# Nanobody variants against a Flavobacterium Panacea domain protein

The target was the antitoxin SocA-like Panacea domain-containing protein from Flavobacterium.

Target sequence: MTINNKYYHEQIDKLGNALVYLIEQMGSLPKTSLLKLVYIIEEKSIEKRSMPFFNLDFEVWKFGPVCQNLYVEFTEEPTILKDYIKKRNTRSGFVFDKVNHFNDDEFSDSDIALMNEIINEFSGANCGDLVEYTHRENSLWYNAAKENGVLELLLSEELPTTNIKIDFTELIKNDSSKLDFYNEHKEFLSFVSSLKH

Starting nanobody, numbered sequentially along the chain: EVQLLESGGGEVQPGGSLRLSCAASGFTFSDYSLSWYRQAPGKQREWVSVIDKSGKTYYAESVKGRFTISRDNAKNTLYLQMSSLRAEDTAVYYCVRPGKPSNLGDRDGNDYWGQGTLVTVKP

In silico complex, binder last:
């Protein structure tokens, strides 16, 4: 299934413009930095607001949580994201540049504030710093890898990827009000997705 | 040069069995964990199984109890014994060796993948 078949226009527009925003504020970014920052935005949105930012699915891979559809999009030539970012070859690898200016049509003030908080927190972070952050003890990645018995294989880089899913509800499971809000919102997003597919 | 050559794919009926092999060369086989992955047409690549350097085995939930990974360090060969095959097991199966740590921002990881062998489980 390609990224075109899974996501609807507004979801793509939000993701694409978030990438543009990251690049505007942080400069050209390599694939791994973009993948980790997208994850961190999603994680923080659920942790702080009990709602998804992008509503993407992430798997446990050796270099941290990864949305496989985005990995493919960034590794190959961008297709669904071609109007937002472009790939540029450098002597040290590929980076991504923005194609257009940030458009905030799909963003609330809270969305922008969250992105700014994350940009500020990870200002100057390289790919390794971001990977290390996602690997931290008791993170969602760490706990999922440990519970499934693959932590040591992933940390030693002996296993490239898994299909083990990151469960964001673990961030809010001890607060029934937050969990109820999250579940109601996810149910709404699922309904919207079914109408547009 | 690192080479991984899969074989043993073919057509089978539901409930059937196949044994895949991966002949490895160009590295010290016993120093590495080795994995099987698969990709069905139009689907994302899926991890199937891994066997570590000590011979300990790990399986994706979708294949646990039906597939057995093994290695023969004397023959530099990785195996996947597949049984109770289902239509959803139809895929190209890949043998994978992990690469060295790389610059995460430069290129994709430098893991080594074979060419793959096709397994078709008839509906």
């Amino acid at each position: 299934m390609t990224i075109n078949n899974k996501y609807y226009h507004e979801q793509i527009d939000k993701l694409g413009n978030a990438l543009v925003y990251l690049i505007e504020q942080m400069g050209s970014l390599p694939k791994t930095s973009l993948l980790k920052l997208v994850y961190i935005i999603e994680e923080k949105s659920i942790e702080k607001r009990s709602m998804p930012f992008f509503n993407l699915d992430f798997e446990v891979w050796k270099f941290g949580p990864v949305c496989q559809n985005l990995y493919v999009e960034f590794t190959e030539e961008p297709t669904i994201l071609k109007d937002y970012i472009k790939k540029r070859n450098t002597r040290s690898g590929f980076v991504f540049d923005k194609v257009n200016h940030f458009n905030d049509d799909e963003f609330s003030d809270s969305d922008i504030a969250l992105m700014n908080e994350i940009i500020n927190e990870f200002s100057g972070a390289n790919c390794g710093d971001l990977v290390e952050y996602t690997h931290r003890e008791n993170s969602l990645w760490y706990n999922a890898a440990k519970e499934n018995g693959v932590l040591e294989l992933l940390l030693s880089e002996e296993l490239p990827t898994t299909n083990i899913k990151i469960d964001f509800t673990e961030l809010i499971k001890n607060d029934s009000s937050k969990l109820d809000f999250y579940n109601e919102h996810k149910e709404f997003l699922s309904f919207v997705s079914s109408l547009k597919h | 040069e690192v080479q991984l050559l899969e074989s043993g794919g073919g057509e089978v009926q539901p409930g059937g069995s196949l044994r895949l092999s991966c002949a490895a060369s160009g590295f010290t086989f016993s120093d590495y964990s080795l994995s099987w992955y698969r990709q069905a047409p139009g689907k994302q690549r899926e991890w199937v199984s891994v066997i570590d350097k000590s011979g300990k085995t790990y399986y994706a939930e979708s294949v646990k109890g039906r597939f057995t990974i093994s290695r023969d360090n004397a023959k530099n060969t990785l195996y996947l014994q597949m049984s109770s095959l289902r239509a959803e097991d139809t895929a190209v199966y890949y043998c994978v060796r992990p690469g060295k740590p790389s610059n995460l921002g430069d290129r994709d990881g430098n893991d080594y993948w074979g060419q793959g062998t096709l397994v078709t489980v008839k509906p």

All structures and rankings here were computed predictions of the interface, and none was checked by experiment.

## 1. Leu104 to Asp

Replacing Leu104 with Asp in the binder's CDR3 was predicted to be neutral. Leucine had rested against target Phe63, Cys127 and Val131, whereas aspartate only grazed target Asn126. Binder Tyr58 gained a contact with target Gly149. The leucine's hydrophobic contacts seemed dispensable or compensated, and the starting sequence remained the working design.

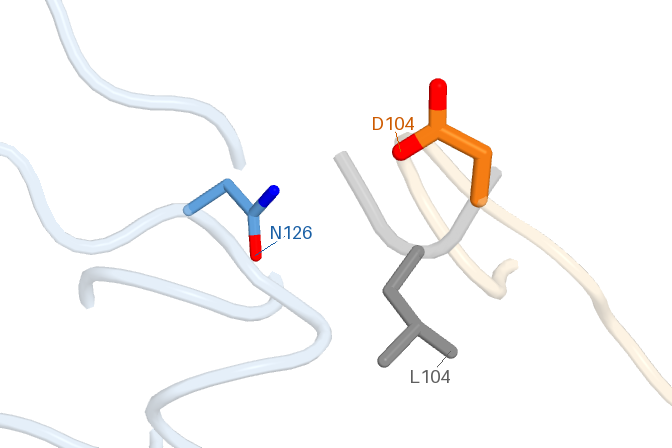
Leu104 to Asp near target Asn126, with the old side chain gray, the new one orange and the target blue. Throughout, dashed lines are the polar contacts of just the one model drawn; the text follows the consensus of the predictions, so the two can differ.

## 2. Asp52 to Thr

Asp52 to Thr, in CDR2, ranked higher and became the working design. Both side chains lightly touched target Leu153, and threonine also brushed target Glu158. Binder Ser33 moved its hydrogen bond from that glutamate's side chain to its backbone, while binder Lys53 lost its salt bridge to it. Removing a negative charge near an acidic target residue may have outweighed that loss.

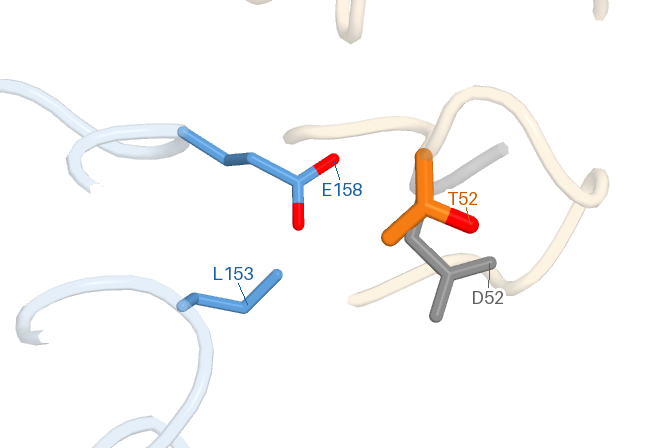
Asp52 to Thr beside target Leu153 and Glu158.

## 3. Asp111 to Glu

The CDR3 replacement Asp111 to Glu gave a poorer predicted binder and was dropped. Glutamate kept both the salt bridge to target Lys62 and the contact with target Pro160. Some contacts formed elsewhere, but the backbone of binder Arg45 lost its hydrogen bond to target Gln68. With the charge unchanged, the extra length may have strained the fit.

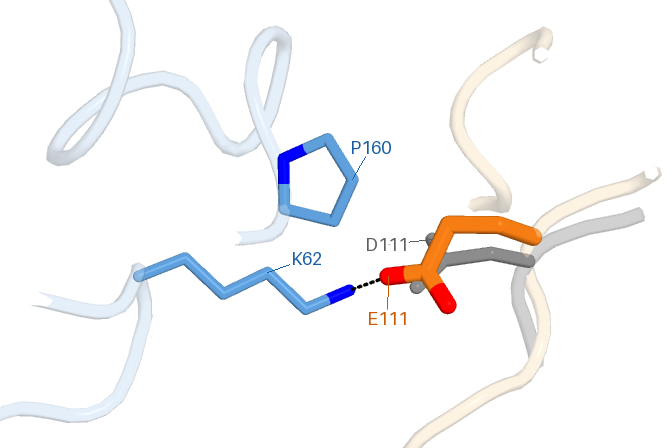
Asp111 to Glu with target Lys62 and Pro160.

## 4. Ser35 to Ile and Arg107 to Ser

Ser35 to Ile in CDR1, paired with Arg107 to Ser in CDR3, ranked far lower and was not kept. Isoleucine pressed against target Leu159 and Pro160, which serine had only skimmed. At binder position 107, arginine's packing and hydrogen bond with target Ser92 gave way to a faint touch on target Phe63. Either crowding or a lost loop anchor could have been responsible.

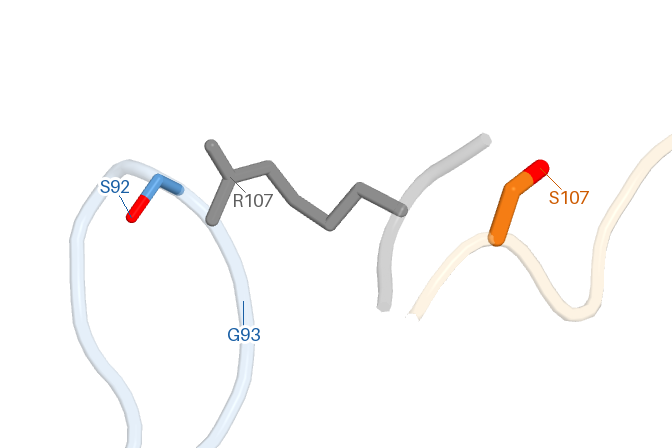
Arg107 to Ser near target Ser92 and Gly93.

## 5. Leu104 to Phe and Asp111 to Gln

Together, Leu104 to Phe and Asp111 to Gln in CDR3 were predicted to be strongly deleterious, and both were discarded. The candidate could not be placed reliably on the target. Previously, leucine had contacted target Phe63, Gly128 and Val131, and aspartate had paired with target Lys62. Neutral glutamine cannot form that salt bridge, although the bulkier ring may also have interfered.

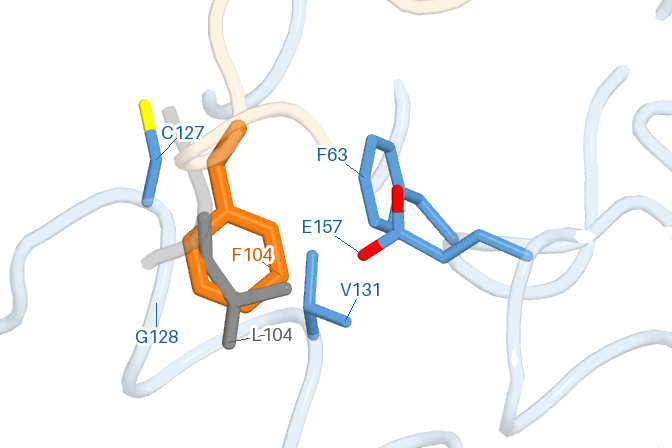
Leu104 to Phe among target Phe63, Cys127, Gly128 and Val131.

## 6. Gly105 to Asp and Arg107 to Tyr

Combining Gly105 to Asp with Arg107 to Tyr in CDR3 produced a better predicted binder, and both entered the working design. Aspartate met target Pro30, where glycine had only grazed target Cys127. Tyrosine left arginine's site at target Ser92 to lie against target Thr32, Phe63 and Gly128, its backbone hydrogen-bonded to Thr32. Binder Pro101 also reached target Phe63. An aromatic ring plausibly suited this largely nonpolar patch, though neither replacement was tested alone.

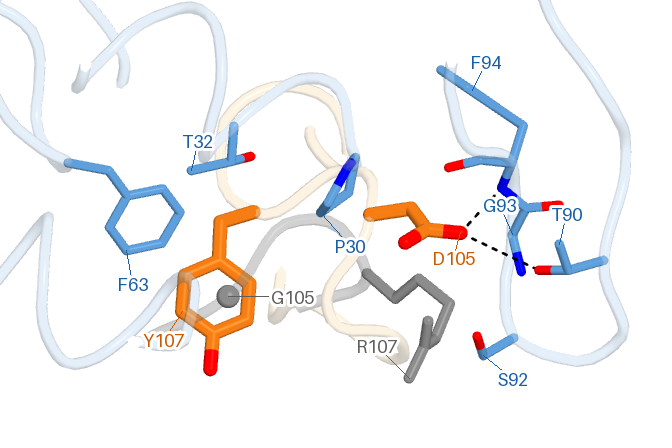
Gly105 to Asp and Arg107 to Tyr with target Pro30, Thr32, Phe63 and Ser92.

## 7. Pro98 to Arg and Asp106 to Arg

The candidate carrying Pro98 to Arg and Asp106 to Arg in CDR3 ranked far worse and was set aside. No dependable binding arrangement emerged. Proline had leaned on target Glu158, and aspartate had formed a salt bridge with target Lys31. Reversing the charge beside that lysine may have caused repulsion, while losing proline may have loosened the loop.

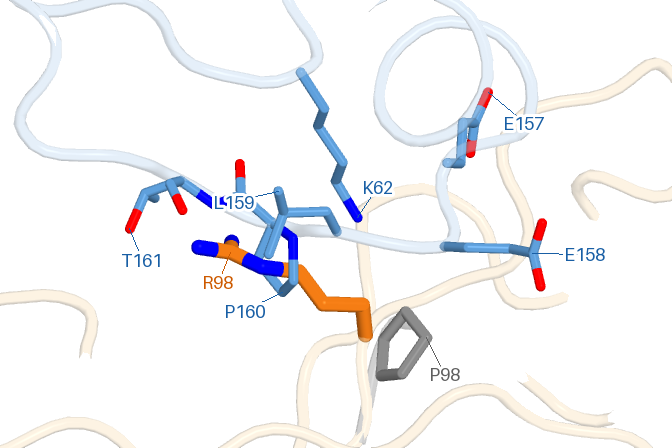
Pro98 to Arg, overlaid on the earlier pose, near target Lys62 and Glu157 through Thr161.

## 8. Ser33 to Ile and Asp105 to Leu

Ser33 to Ile in CDR1 and Asp105 to Leu in CDR3 were jointly predicted to be very harmful, so neither was retained. The complex was too uncertain for new contacts to be read. Isoleucine lacked the hydroxyl with which serine had bonded to the backbone of target Glu158, one possible cause. The effect of leucine in place of the aspartate near target Pro30 could not be separated from it.

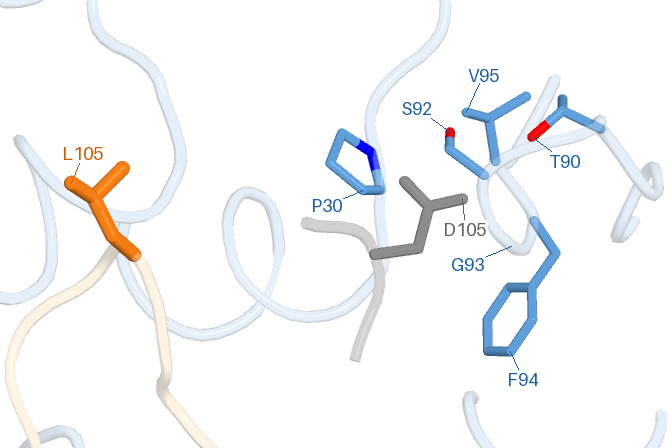
Asp105 to Leu, overlaid on the earlier pose, near target Pro30, Thr90, Ser92 and Phe94.

## 9. Thr52 to Leu and Tyr107 to Leu

With Thr52 to Leu in CDR2 and Tyr107 to Leu in CDR3, the candidate ranked much lower, and the working design stood. No trustworthy pose was found. Threonine had made only glancing contact with target Leu153 and Glu158, while tyrosine had covered target Thr32, Phe63 and Gly128. Leucine may have been too large at the first site or a poor substitute for a flat ring at the second.

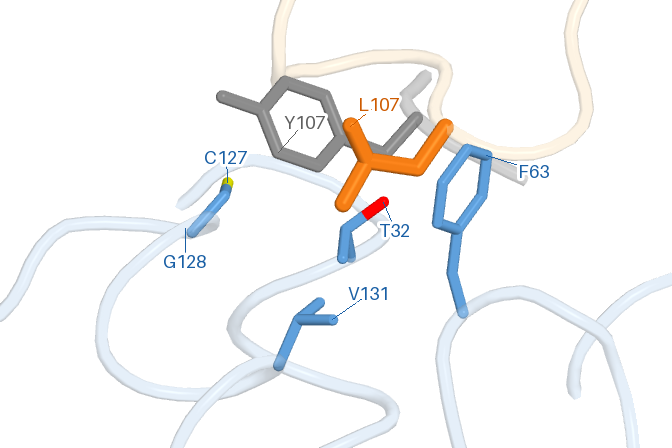
Tyr107 to Leu among target Thr32, Phe63, Cys127, Gly128 and Val131.

## 10. Tyr58 to Met and Asp106 to Gln

Tyr58 to Met in CDR2, together with Asp106 to Gln in CDR3, ranked worse and was not carried forward. Methionine kept tyrosine's contact with target Leu153 and added target Gly149 and Val150. Gln106 exchanged the salt bridge to target Lys31 for hydrogen bonds with that residue and target Phe94, and binder Tyr107 stopped packing against target Thr32. The added contacts apparently did not repay the losses.

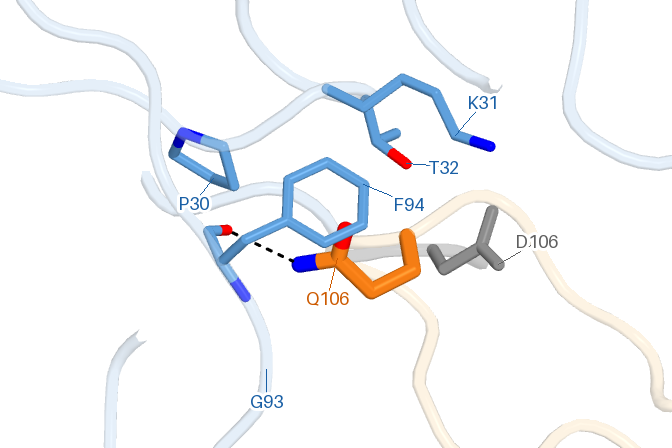
Asp106 to Gln beside target Lys31, Thr32 and Phe94.

## 11. Pro98 to Ser

Pro98 to Ser, alone in CDR3, was predicted to be deleterious, and proline stayed. Serine gave up the packing against target Glu158, but hydrogen-bonded to target Lys62 and the Glu157 backbone and touched target Pro160. Meanwhile, binder Ser33 lost its bond to the target Glu158 backbone, taking the side chain instead, and binder Tyr107 lost its bond to target Thr32. Proline's rigidity may have mattered more than the new polar contacts.

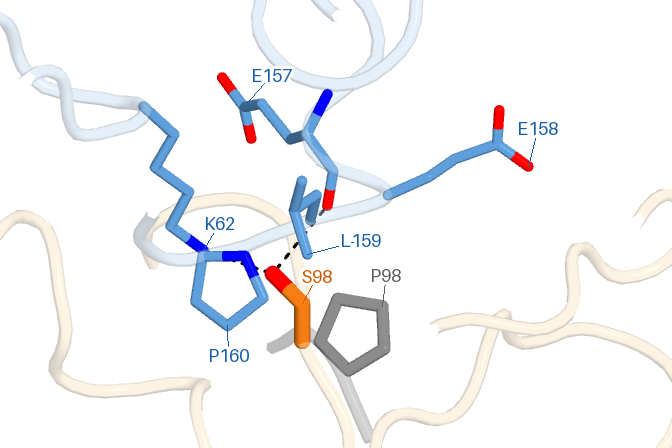
Pro98 to Ser with target Lys62 and Glu157 through Pro160.

## 12. Thr52 to His and Asp111 to Leu

Pairing Thr52 to His in CDR2 with Asp111 to Leu in CDR3 made a far poorer predicted binder, which was dropped. Its position on the target was unresolved. Leucine could not reproduce aspartate's salt bridge to target Lys62, and histidine may have crowded target Leu153 and Glu158, which threonine had merely brushed.

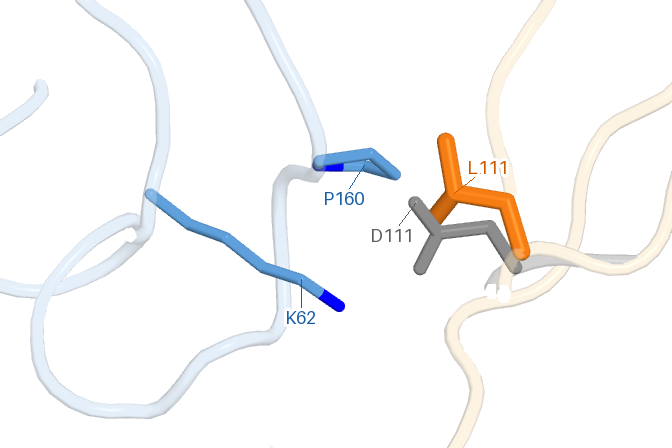
Asp111 to Leu, overlaid on the earlier pose, beside target Lys62 and Pro160.

## 13. Val96 to Ile and Gly109 to Trp

The CDR3 replacements Val96 to Ile and Gly109 to Trp ranked far lower and were left out. Isoleucine lost valine's faint contact with target Pro160. Tryptophan lay against target Lys62, Phe63 and Pro160, where glycine had had no stable partner. However, binder Pro98 came away from target Glu158, and binder Asp105 from target Pro30, suggesting that the added bulk displaced the loop.

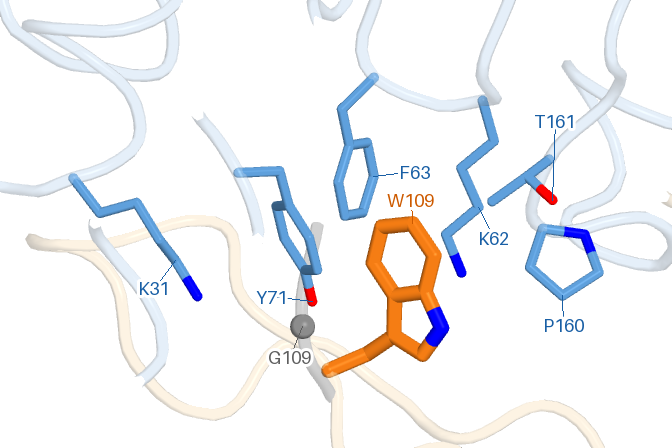
Gly109 to Trp among target Lys62, Phe63, Tyr71 and Pro160.

## 14. Asp105 to Gln and Asp111 to Tyr

Asp105 to Gln with Asp111 to Tyr, both in CDR3, was predicted to be harmful, so the aspartates remained. The binder shifted on the target. Position 105 traded contact with target Pro30 for hydrogen bonds to target Lys31 and Thr32. Tyrosine still met target Pro160 and bonded to the target Glu157 backbone, but the salt bridge to target Lys62 was gone. Binder Arg45 also lost its backbone bonds to target Gln68 and Asn163, so part of the cost may have arisen in the framework.

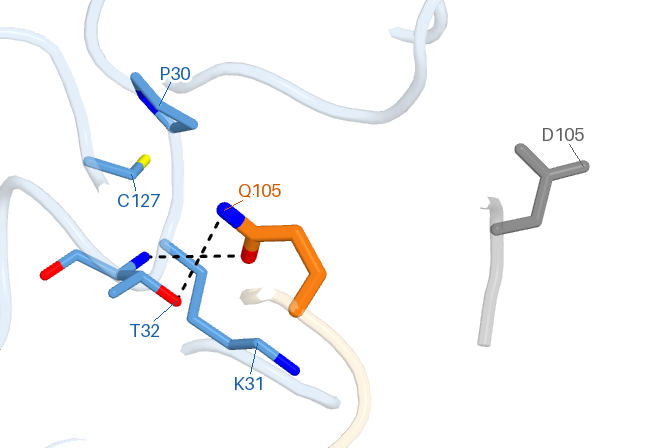
Asp105 to Gln near target Pro30, Lys31, Thr32 and Cys127.

## 15. Asn103 to Pro and Leu104 to Asp

Asn103 to Pro plus Leu104 to Asp, in CDR3, ranked much worse and was not adopted. Asparagine had hydrogen-bonded to the backbone of target Ser92, whereas proline made no lasting contact. Position 104 stayed loosely engaged, moving from target Thr32 and Cys127 toward Ser92. Binder Asp105 and Tyr107 also lost packing. Proline, which restricts the backbone and cannot donate a hydrogen bond, may have distorted this stretch.

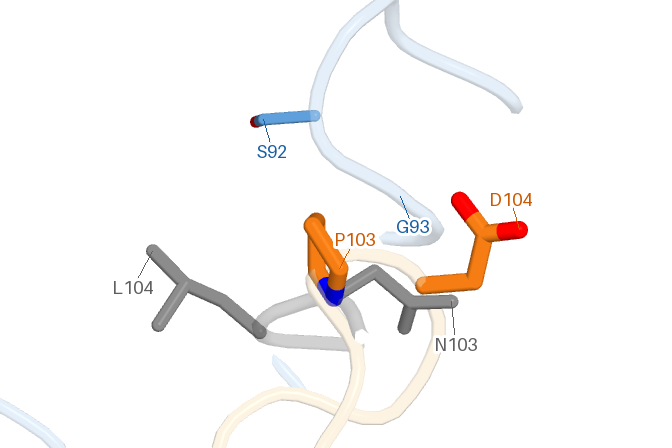
Asn103 to Pro and Leu104 to Asp near target Ser92 and Gly93.

## 16. Asn103 to Ser and Leu104 to Asp

Asn103 to Ser plus Leu104 to Asp was predicted to be beneficial and became the working design. Serine preserved the bond to the target Ser92 backbone. Asp104 now settled against target Asn126 and Cys127, bonding to the latter's backbone. Binder Asp105 left target Pro30 for a backbone bond with target Phe94, and binder Thr52 closed on target Glu158. Only position 103 differed from the previous candidate, so serine was clearly favored over proline, perhaps because it let the neighboring aspartates reach their partners.

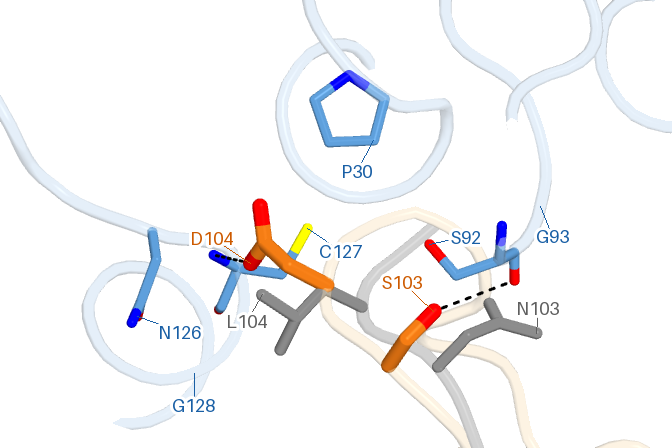
Asn103 to Ser and Leu104 to Asp with target Ser92, Asn126 and Cys127.

## 17. Tyr58 to Trp

In CDR2, Tyr58 to Trp yielded a much poorer predicted binder, and tyrosine was kept. Either ring contacted target Leu153. Elsewhere, binder Trp47 lost packing with target Thr162 and binder Tyr107 lost its bond to target Thr32, though other contacts formed. The larger ring may have disturbed the overall fit, but the contacts did not explain so large a drop.

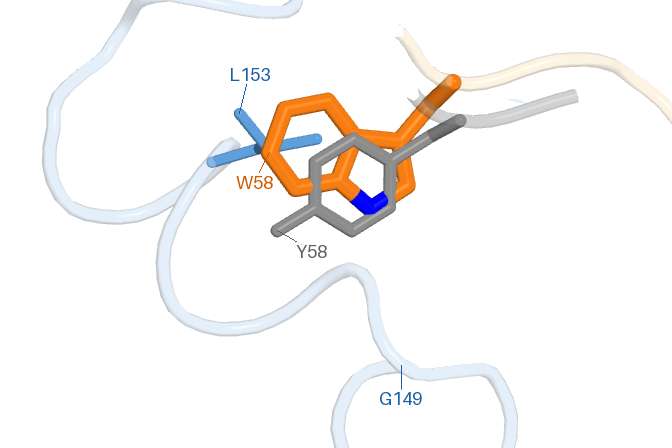
Tyr58 to Trp beside target Gly149 and Leu153.

## 18. Gly109 to Val

Gly109 to Val, in CDR3, ranked far lower and left the working design unchanged. Glycine had only skimmed target Lys62 and Phe63, while valine pressed on target Trp61 and Lys62. Binder Ser103 lost its bond to target Ser92, and binder Thr52 and Asp104 lost packing with target Glu158 and Asn126, respectively. As with tryptophan, local gains came with losses elsewhere, suggesting that the loop needed glycine's small size or flexibility.

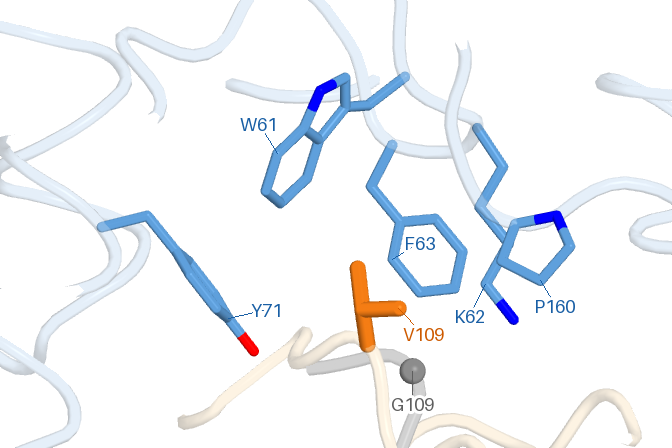
Gly109 to Val among target Trp61, Lys62 and Phe63.

## The final design and what the predictions favored

Candidate 16 was the best overall and ranked far higher than the start, with a confidently predicted interface. It carried Asp52 to Thr, Asn103 to Ser, Leu104 to Asp, Gly105 to Asp and Arg107 to Tyr.

Final sequence: EVQLLESGGGEVQPGGSLRLSCAASGFTFSDYSLSWYRQAPGKQREWVSVITKSGKTYYAESVKGRFTISRDNAKNTLYLQMSSLRAEDTAVYYCVRPGKPSSDDDYDGNDYWGQGTLVTVKP

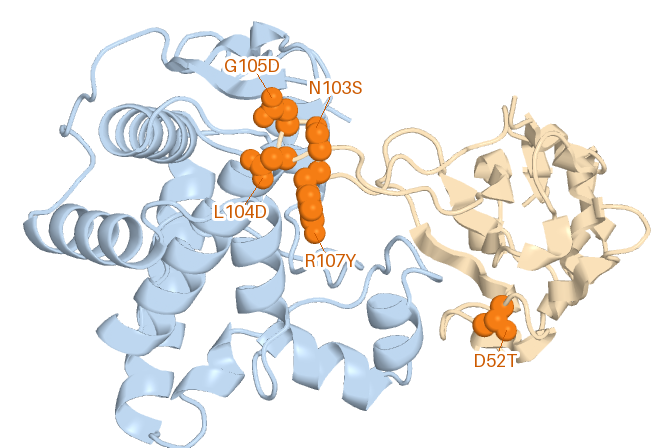
The whole final complex, with the target pale blue, the binder pale orange and side chains that differ from the start as orange spheres.

The predictions favored a binder that held the target loop from Glu158 to Asn163 with both CDRs and framework. Small, uncharged binder residues Ser33, Thr52 and Pro98 surrounded target Glu158, while binder Trp47 and Val50 gave target Leu159 nonpolar partners. Binder Tyr37 hydrogen-bonded to target Thr161, Gln44 to target Asn69, and the Arg45 backbone to target Gln68 and Asn163, although the framework positions were never varied. Against target Leu153, tyrosine was the preferred residue at binder position 58.

In CDR3, the favored pattern was an aromatic Tyr107 across target Thr32, Phe63, Cys127, Gly128 and Val131, preceded by short polar residues at 103 to 105 that bonded to target Thr90, Ser92, Phe94 and Cys127. Acidic side chains matched the target's lysines, with binder Asp108 at Lys31 and binder Asp111 at Lys62, where even glutamate ranked lower.

The predictions argued against replacing binder Asp111 or Pro98, adding bulk at Gly109, enlarging Tyr58 to tryptophan or putting proline at 103. Replacing binder Asp106 also fared poorly, though only in paired changes. New contacts at a replaced residue often accompanied a lower rank, so the favored side chains were those that fitted while leaving the rest of the interface largely in place.